Designing a nanobody against an Armatimonadota NifU C-terminal domain protein

Target, a NIF system FeS cluster assembly NifU C-terminal domain-containing protein: MLDEVRDAMVEVQAYARSHGGRIELIGVDEKGNVSVRFRGTCRGCPLSEITLRNGIEQRLREWVPGVRSVIRRD

Starting nanobody (VHH): QVQLVQSGGGLVQAGGSLRLSCAASVRTFEDYVMGWYRQAPGKQRELVADIGIFGKTRYADSGKGRFTISRDNAKNTVYLQMNRLKPEDTAVYYCHASLFLNPGIEAWGQGTQVTVSS

This is the structural model for those sequences.
């Protein structure tokens, strides 16, 4: 699952970089909970951090079978 | 609001090819994940292929190696090239657009019938 999540996160991370931010993938637990960290807060990004987390979660659940949730870590 | 207008489709003999097109009426087409879905009678709508905002593609196993999705952002258009068509590919094909990291903002095309005769 971790490798599939890494692959799915490529465009998400590119999107963040194009807006002056960075999204770190911390890991994926055995239940399918994906931990991420937001860096630089996507300045110029059209989405709030809450909307961004929800959108990443919806996309990962769509792209990677077994992903349950996305959790933002500090 | 995004409007999606599909073209292409129709009747083709097994082994043939078709190209589906879908034009979007939106200023920010490049921010949308574009995809093709299909639904055969009595079956659930299923993904055929999608293409991300930076061109990353994903294909369902049923069409992998035979189908190619592409996008032309200058024309606000997504394409599905379908080669070596089989009777099992017979379905209504739908274009889909969803905003990359706000995918609740989405739209569907009107659907086009693809019929593959043996």
């Amino acid at each position: 699952m971790l490798d599939e999540v890494r692959d799915a996160m490529v465009e998400v991370q590119a999107y963040a970089r194009s807006h002056g931010g960075r999204i770190e993938l911390i890991g994926v637990d055995e239940k399918g909970n994906v931990s991420v960290r937001f860096r630089g807060t996507c300045r110029g990004c059209p989405l709030s951090e809450i909307t961004l987390r929800n959108g990443i979660e919806q996309r990962l659940r769509e792209w990677v079978p077994g992903v349950r949730s996305v959790i933002r870590r500090d | 609001q995004v409007q999606l207008v599909q073209s292409g489709g129709g009747l083709v003999q097994a082994g043939g090819s078709l190209r589906l097109s879908c034009a979007a009426s939106v200023r920010t087409f490049e921010d949308y994940v574009m995809g093709w879905y299909r639904q055969a009678p009595g079956k659930q709508r299923e993904l055929v292929a999608d293409i991300g905002i930076f061109g990353k593609t994903r294909y369902a196993d049923s069409g992998k190696g035979r189908f190619t999705i592409s996008r032309d952002n200058a024309k606000n258009t997504v394409y599905l090239q379908m080669n070596r068509l089989k009777p099992e590919d017979t379905a209504v094909y739908y274009c889909h657009a969803s905003l990359f990291l706000n995918p609740g903002i989405e739209a569907w095309g009107q659907g086009t019938q693809v019929t593959v005769s043996s």

The site is mostly helical. One stretch of the target presents Asp7, Glu11, Val12, Ala14 and Tyr15, and another runs from Thr51 to Trp63, with Pro46 and Leu47 in a nearby loop. The nanobody starts with CDR2 gathered around target Glu11 and CDR3 lying between Tyr15 and Arg59.

Nothing here has been made or assayed: all structures and binding effects are computed. Numbering runs sequentially along each chain, without an antibody scheme. Every replacement is in the nanobody, and each design is built on and compared with the baseline, the best design so far.

Design 1. Changing Lys56 to Ser in CDR2 and Ser98 to Tyr in CDR3 has a strongly negative predicted effect. Ser56 hydrogen bonds to target Glu11 but lacks the lysine's salt bridge to Asp7. Tyr98 only grazes target Arg59, which the serine held through hydrogen bonds. Either loss could be responsible.

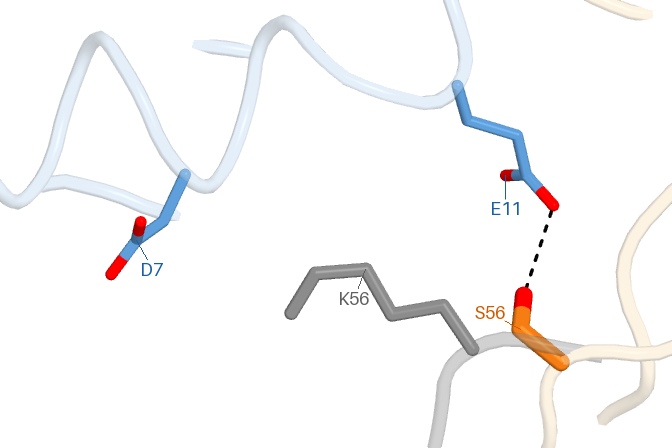
Lys56 to Ser beside target Asp7 and Glu11, with the old side chain gray, the new one orange and target residues blue. Throughout, dashed lines are the polar contacts of just the one model drawn; the text follows the consensus of the predictions, so the two can differ.

Design 2. With Val33 to Glu in CDR1 and Phe100 to Gln in CDR3, the nanobody is predicted to bind far worse. Val33 packs on target Arg59, whereas Glu33 finds no steady partner. Phe100 lies against target Glu11, Val12, Tyr15 and Trp63, but the pose changes and Gln100 ends up at Leu2 and Val28. Making these hydrophobic positions polar probably undermines the original fit.

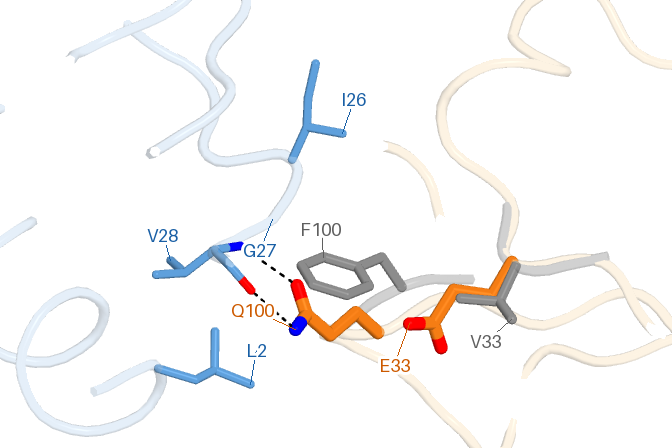
Phe100 to Gln and Val33 to Glu, with the old binder laid onto the new pose near target Leu2, Ile26, Gly27 and Val28.

Design 3. Arg58 to Lys in CDR2, together with Pro103 to Arg in CDR3, is predicted to bind more weakly. Despite keeping its charge, Lys58 retains neither the salt bridge to target Glu62 nor the packing on Trp63. Arg103 picks up Glu62 and still touches Gln58, but loses the proline's contact with Arg59. Moving the salt bridge apparently does not make up for the lost packing.

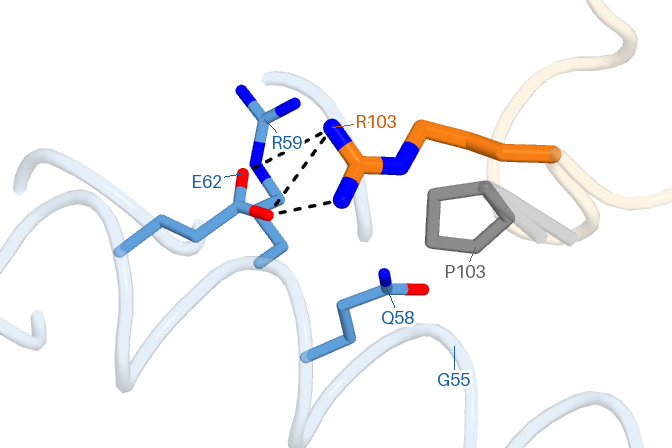
Pro103 to Arg with target Gly55, Gln58, Arg59 and Glu62.

Design 4. For Lys56 to Phe plus Asn102 to Tyr in CDR3, predicted binding is much worse. Tyr102 packs on target Pro46 and Thr51, more than the asparagine manages. Phe56, however, only rests against Glu11, without the Asp7 salt bridge or the backbone hydrogen bond, and the nanobody's Arg58 lets go of Glu62. As in design 1, this acidic patch may miss the lysine, though neither design isolates it.

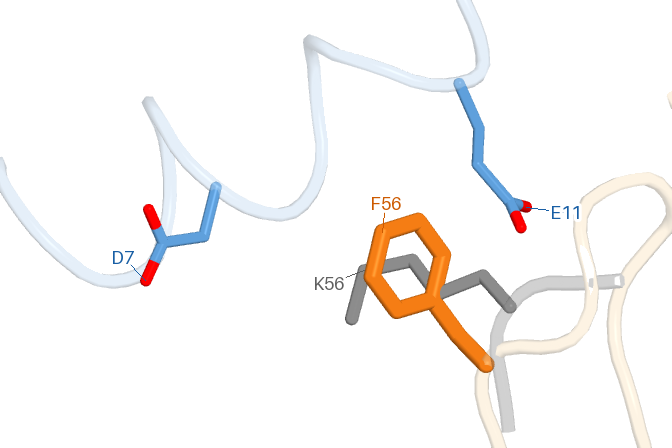
Lys56 to Phe beside target Asp7 and Glu11.

Design 5. Leu101 to Ile, alone in CDR3, has a negative predicted effect. Leucine reaches target Val12, Tyr15, Leu52 and Ile56, while isoleucine keeps only Tyr15 and Ile56. The side chains are isomers, so shape is the likely cause: branching nearer the backbone seems to fill this pocket less well.

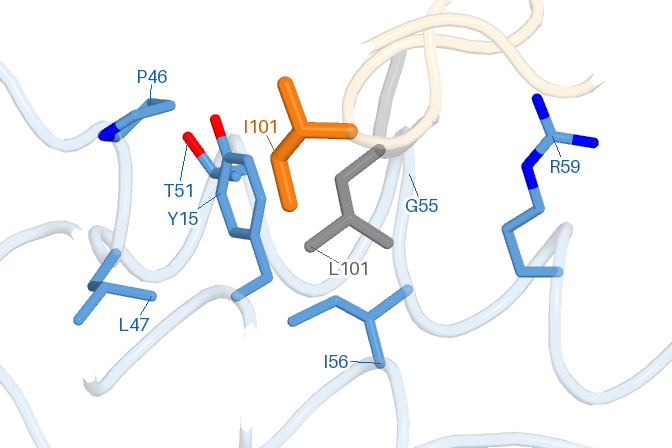
Leu101 to Ile among target Tyr15, Pro46, Leu47, Thr51, Gly55, Ile56 and Arg59.

Design 6. Phe54 to Leu and Gly55 to Leu, both in CDR2, are predicted to weaken binding. Leu54 keeps the backbone hydrogen bond to target Glu11 and the packing on Ala14, trading Tyr15 for Val10. Leu55 loses the glycine's backbone bond to Glu11, as does the neighbouring Lys56. A bulky residue at 55 may disturb the loop, but the replacements are not separated here.

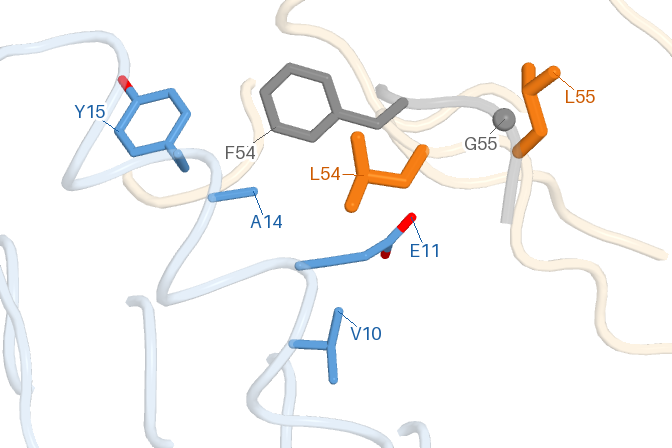
Phe54 to Leu and Gly55 to Leu against target Val10, Glu11, Ala14 and Tyr15.

Design 7. Combining Phe100 to Leu with Leu101 to Arg gives a large negative predicted effect. No reliable pose emerges, so the new contacts are unknown. The original pair covers the target's hydrophobic surface from Val12 to Trp63. Putting a charge into Leu101's pocket, close to target Arg59, is a plausible culprit, although Leu100 may contribute.

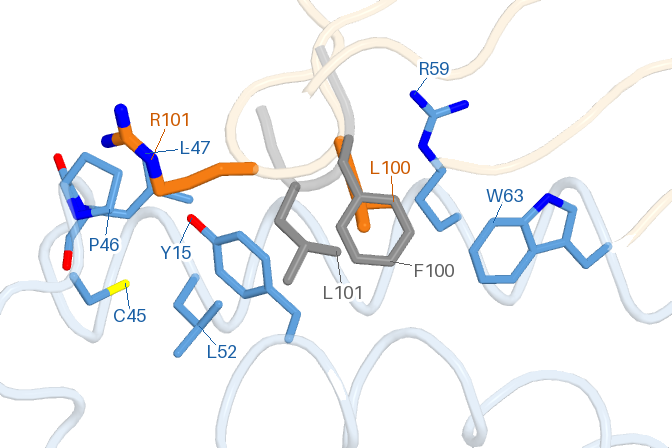
Leu101 to Arg and Phe100 to Leu, laid onto the earlier pose near target Tyr15, Cys45, Pro46, Leu47, Leu52, Arg59 and Trp63.

Design 8. Leu101 to Trp with Gly104 to Asp, both in CDR3, leaves predicted binding about the same. Trp101 stays on target Tyr15 and reaches Leu47, giving up Val12, Leu52 and Ile56. Asp104 hydrogen bonds to target Gln58, which the glycine only brushes. Gains and losses may cancel, and the starting design remains the baseline.

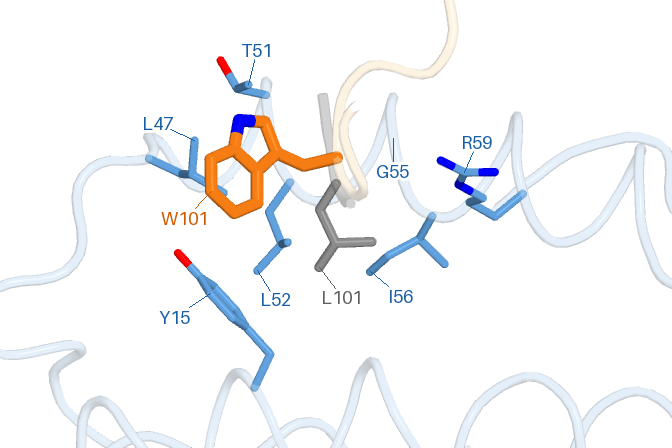
Leu101 to Trp among target Tyr15, Leu47, Thr51, Leu52, Gly55, Ile56 and Arg59.

Design 9. The design with Phe54 to Pro and Arg58 to Gln is predicted to bind far more weakly. Its placement on the target is uncertain. Proline has no backbone NH to offer target Glu11, and glutamine cannot reproduce the arginine's salt bridge to Glu62, so both are suspects.

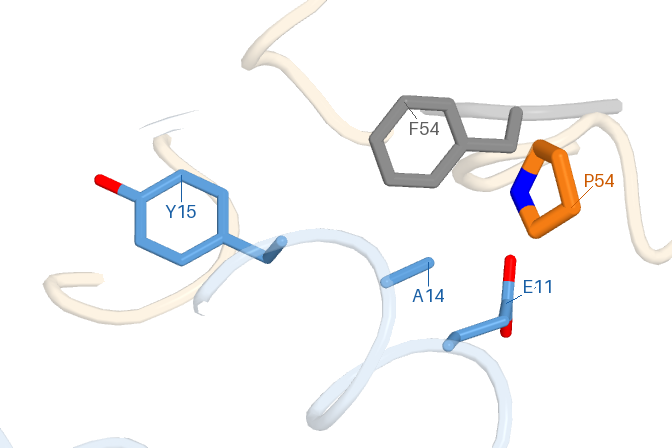
Phe54 to Pro beside target Glu11, Ala14 and Tyr15.

Design 10. Phe100 to Ile is predicted to bind better. Ile100 loses target Val12 but keeps Glu11, Tyr15, Trp63 and the backbone hydrogen bond to Arg59. Meanwhile the nanobody's Asp31 in CDR1 gains packing on Tyr15 and a hydrogen bond to His19, and Phe54 shifts from Tyr15 to Val10. The smaller hydrophobic side chain may let the other loops settle more favorably. This becomes the baseline.

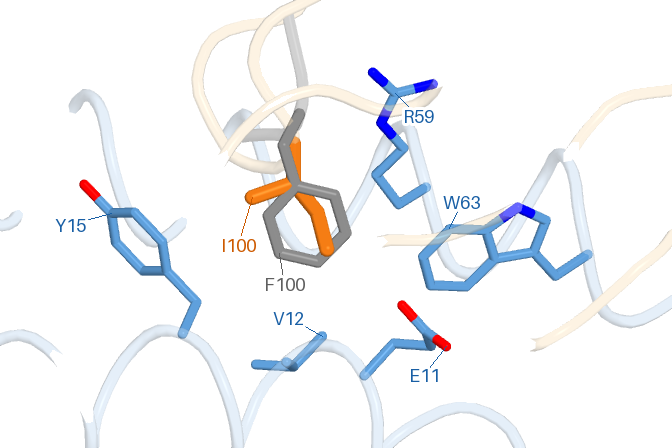
Phe100 to Ile with target Glu11, Val12, Tyr15, Arg59 and Trp63.

Design 11. For Leu99 to Tyr in CDR3, the predicted effect is positive. Leucine contributes only a backbone hydrogen bond to target Arg59. Tyrosine keeps it, packs on Tyr15, Pro46 and Leu47, and hydrogen bonds to Tyr15. A ring with a polar tip seems well suited to this previously underused position, and Tyr99 joins Ile100 in the baseline.

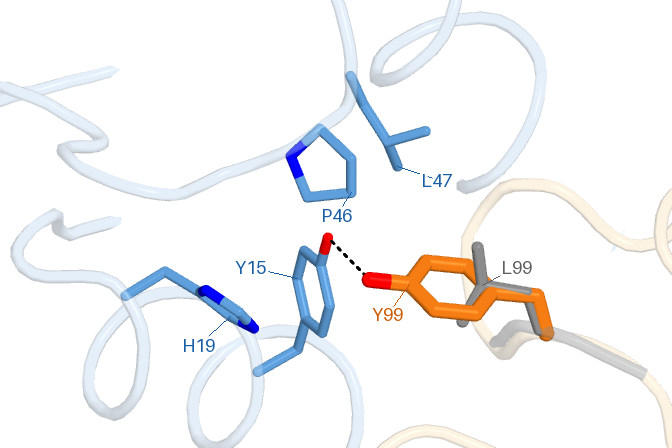
Leu99 to Tyr near target Tyr15, His19, Pro46 and Leu47.

Design 12. Gly55 to Ala makes essentially no difference to predicted binding. The backbone hydrogen bond to target Glu11 survives, unlike with leucine in design 6, suggesting room for a methyl group but no reward for it. The baseline keeps glycine.

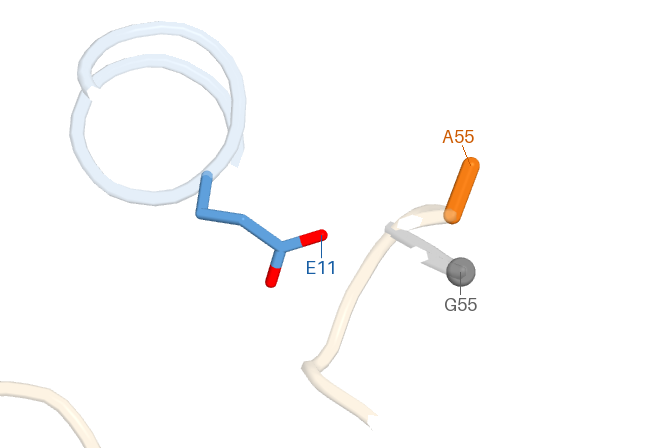
Gly55 to Ala beside target Glu11.

Design 13. With Arg58 to Phe and Pro103 to Gln, much weaker binding is predicted. The complex has no dependable pose. In the baseline, Arg58 bonds to both the side chain and backbone of target Glu62 and packs on Trp63, while Pro103 rests on Gln58 and Arg59. Phenylalanine cannot supply those polar bonds, and losing proline may loosen CDR3.

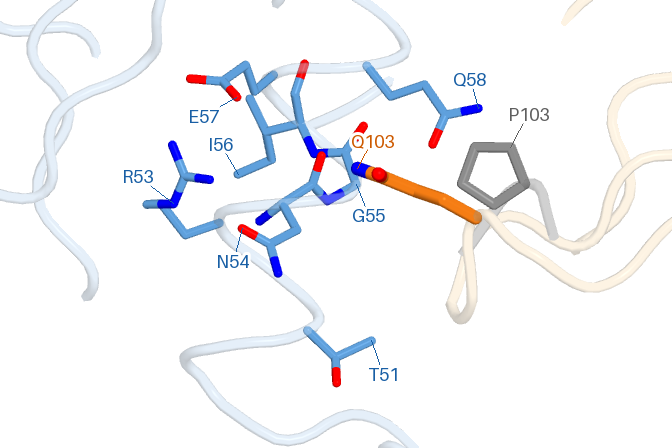
Pro103 to Gln, laid onto the earlier pose near target Thr51 and the stretch from Arg53 to Gln58.

Design 14. Asp50 to Glu and Phe54 to Leu, both in CDR2, are predicted to bind more tightly. Asp50 sits near the like-charged target Glu62, whereas the longer Glu50 avoids that pairing and hydrogen bonds to Trp63. Leu54 keeps its backbone bond to Glu11 and packs on Glu11 and Ala14. The gain comes despite the nanobody's Arg58 losing its Glu62 salt bridge. The credit cannot be divided, and both replacements enter the baseline.

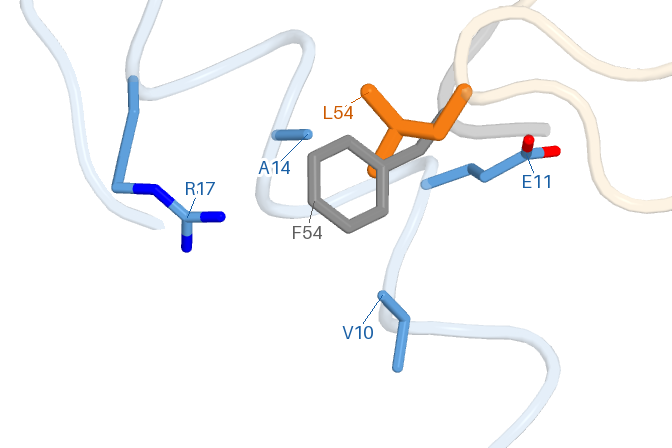
Phe54 to Leu with target Val10, Glu11, Ala14 and Arg17.

Design 15. Glu50 to Val is predicted to bind worse. The hydrogen bond to target Trp63 disappears, and valine makes no lasting contact. Since valine carries no repelling charge either, glutamate's value probably lies at least partly in that bond. Glu50 stays.

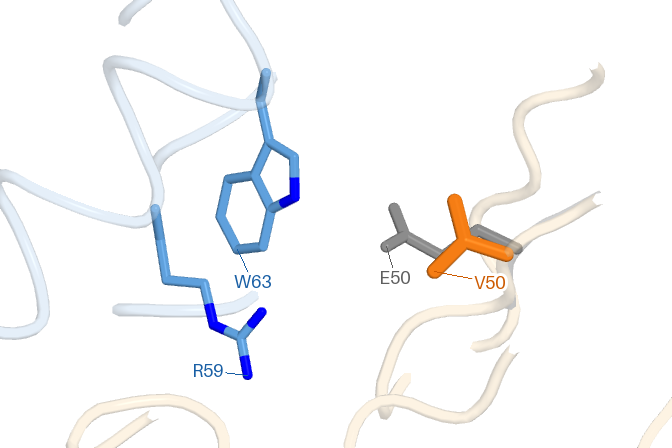
Glu50 to Val near target Arg59 and Trp63.

Design 16. Arg58 to Leu has a strongly negative predicted effect. The baseline arginine now only packs on target Trp63, yet without it no trustworthy pose is found. That contact alone does not explain so large a loss. Arginine's long, flat-ended side chain or its charge near an acidic surface may matter.

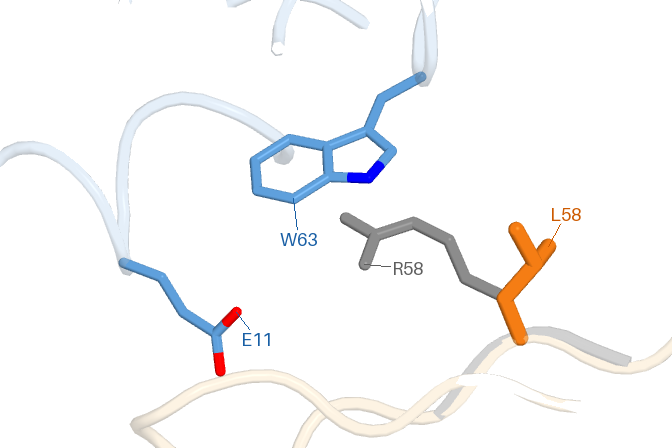
Arg58 to Leu, laid onto the earlier pose near target Glu11 and Trp63.

The best design overall is design 14, carrying Asp50 to Glu, Phe54 to Leu, Leu99 to Tyr and Phe100 to Ile. It is predicted to bind far better than the start, with a confidently modelled interface.

Final sequence: QVQLVQSGGGLVQAGGSLRLSCAASVRTFEDYVMGWYRQAPGKQRELVAEIGILGKTRYADSGKGRFTISRDNAKNTVYLQMNRLKPEDTAVYYCHASYILNPGIEAWGQGTQVTVSS

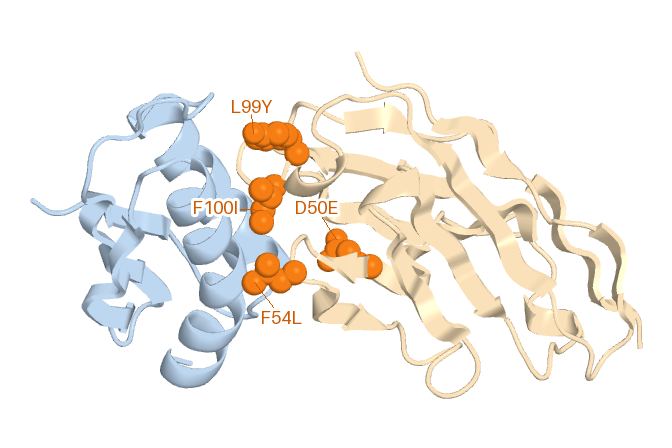
The final complex, with the target pale blue, the binder pale orange and side chains that differ from the start as orange spheres.

For this target, the predictions favor a hydrophobic CDR3 core supported by backbone hydrogen bonds. Nanobody Tyr99 covers target Tyr15 and Leu47, Ile100 fits between Tyr15 and Trp63, and Leu101 fills the pocket of Val12, Leu52 and Ile56. The backbone of nanobody residues 98 to 100 holds target Arg59, with Ser98 and Pro103 alongside.

In CDR2, they favor a backbone from 53 to 56 that can bond to target Glu11, with a hydrophobic residue at 54, glycine or alanine at 55, and Lys56 facing Asp7. At target Trp63, they favor Glu50 for a hydrogen bond and Arg58 for packing.

The clearest things to avoid are isoleucine at 101, valine at 50 and leucine at 58, and every design that gives up Arg58 is predicted to bind worse. Polar or charged residues at 100 or 101, proline at 54, bulk at 55 and losing Lys56 also look unfavorable, though that evidence comes only from paired replacements.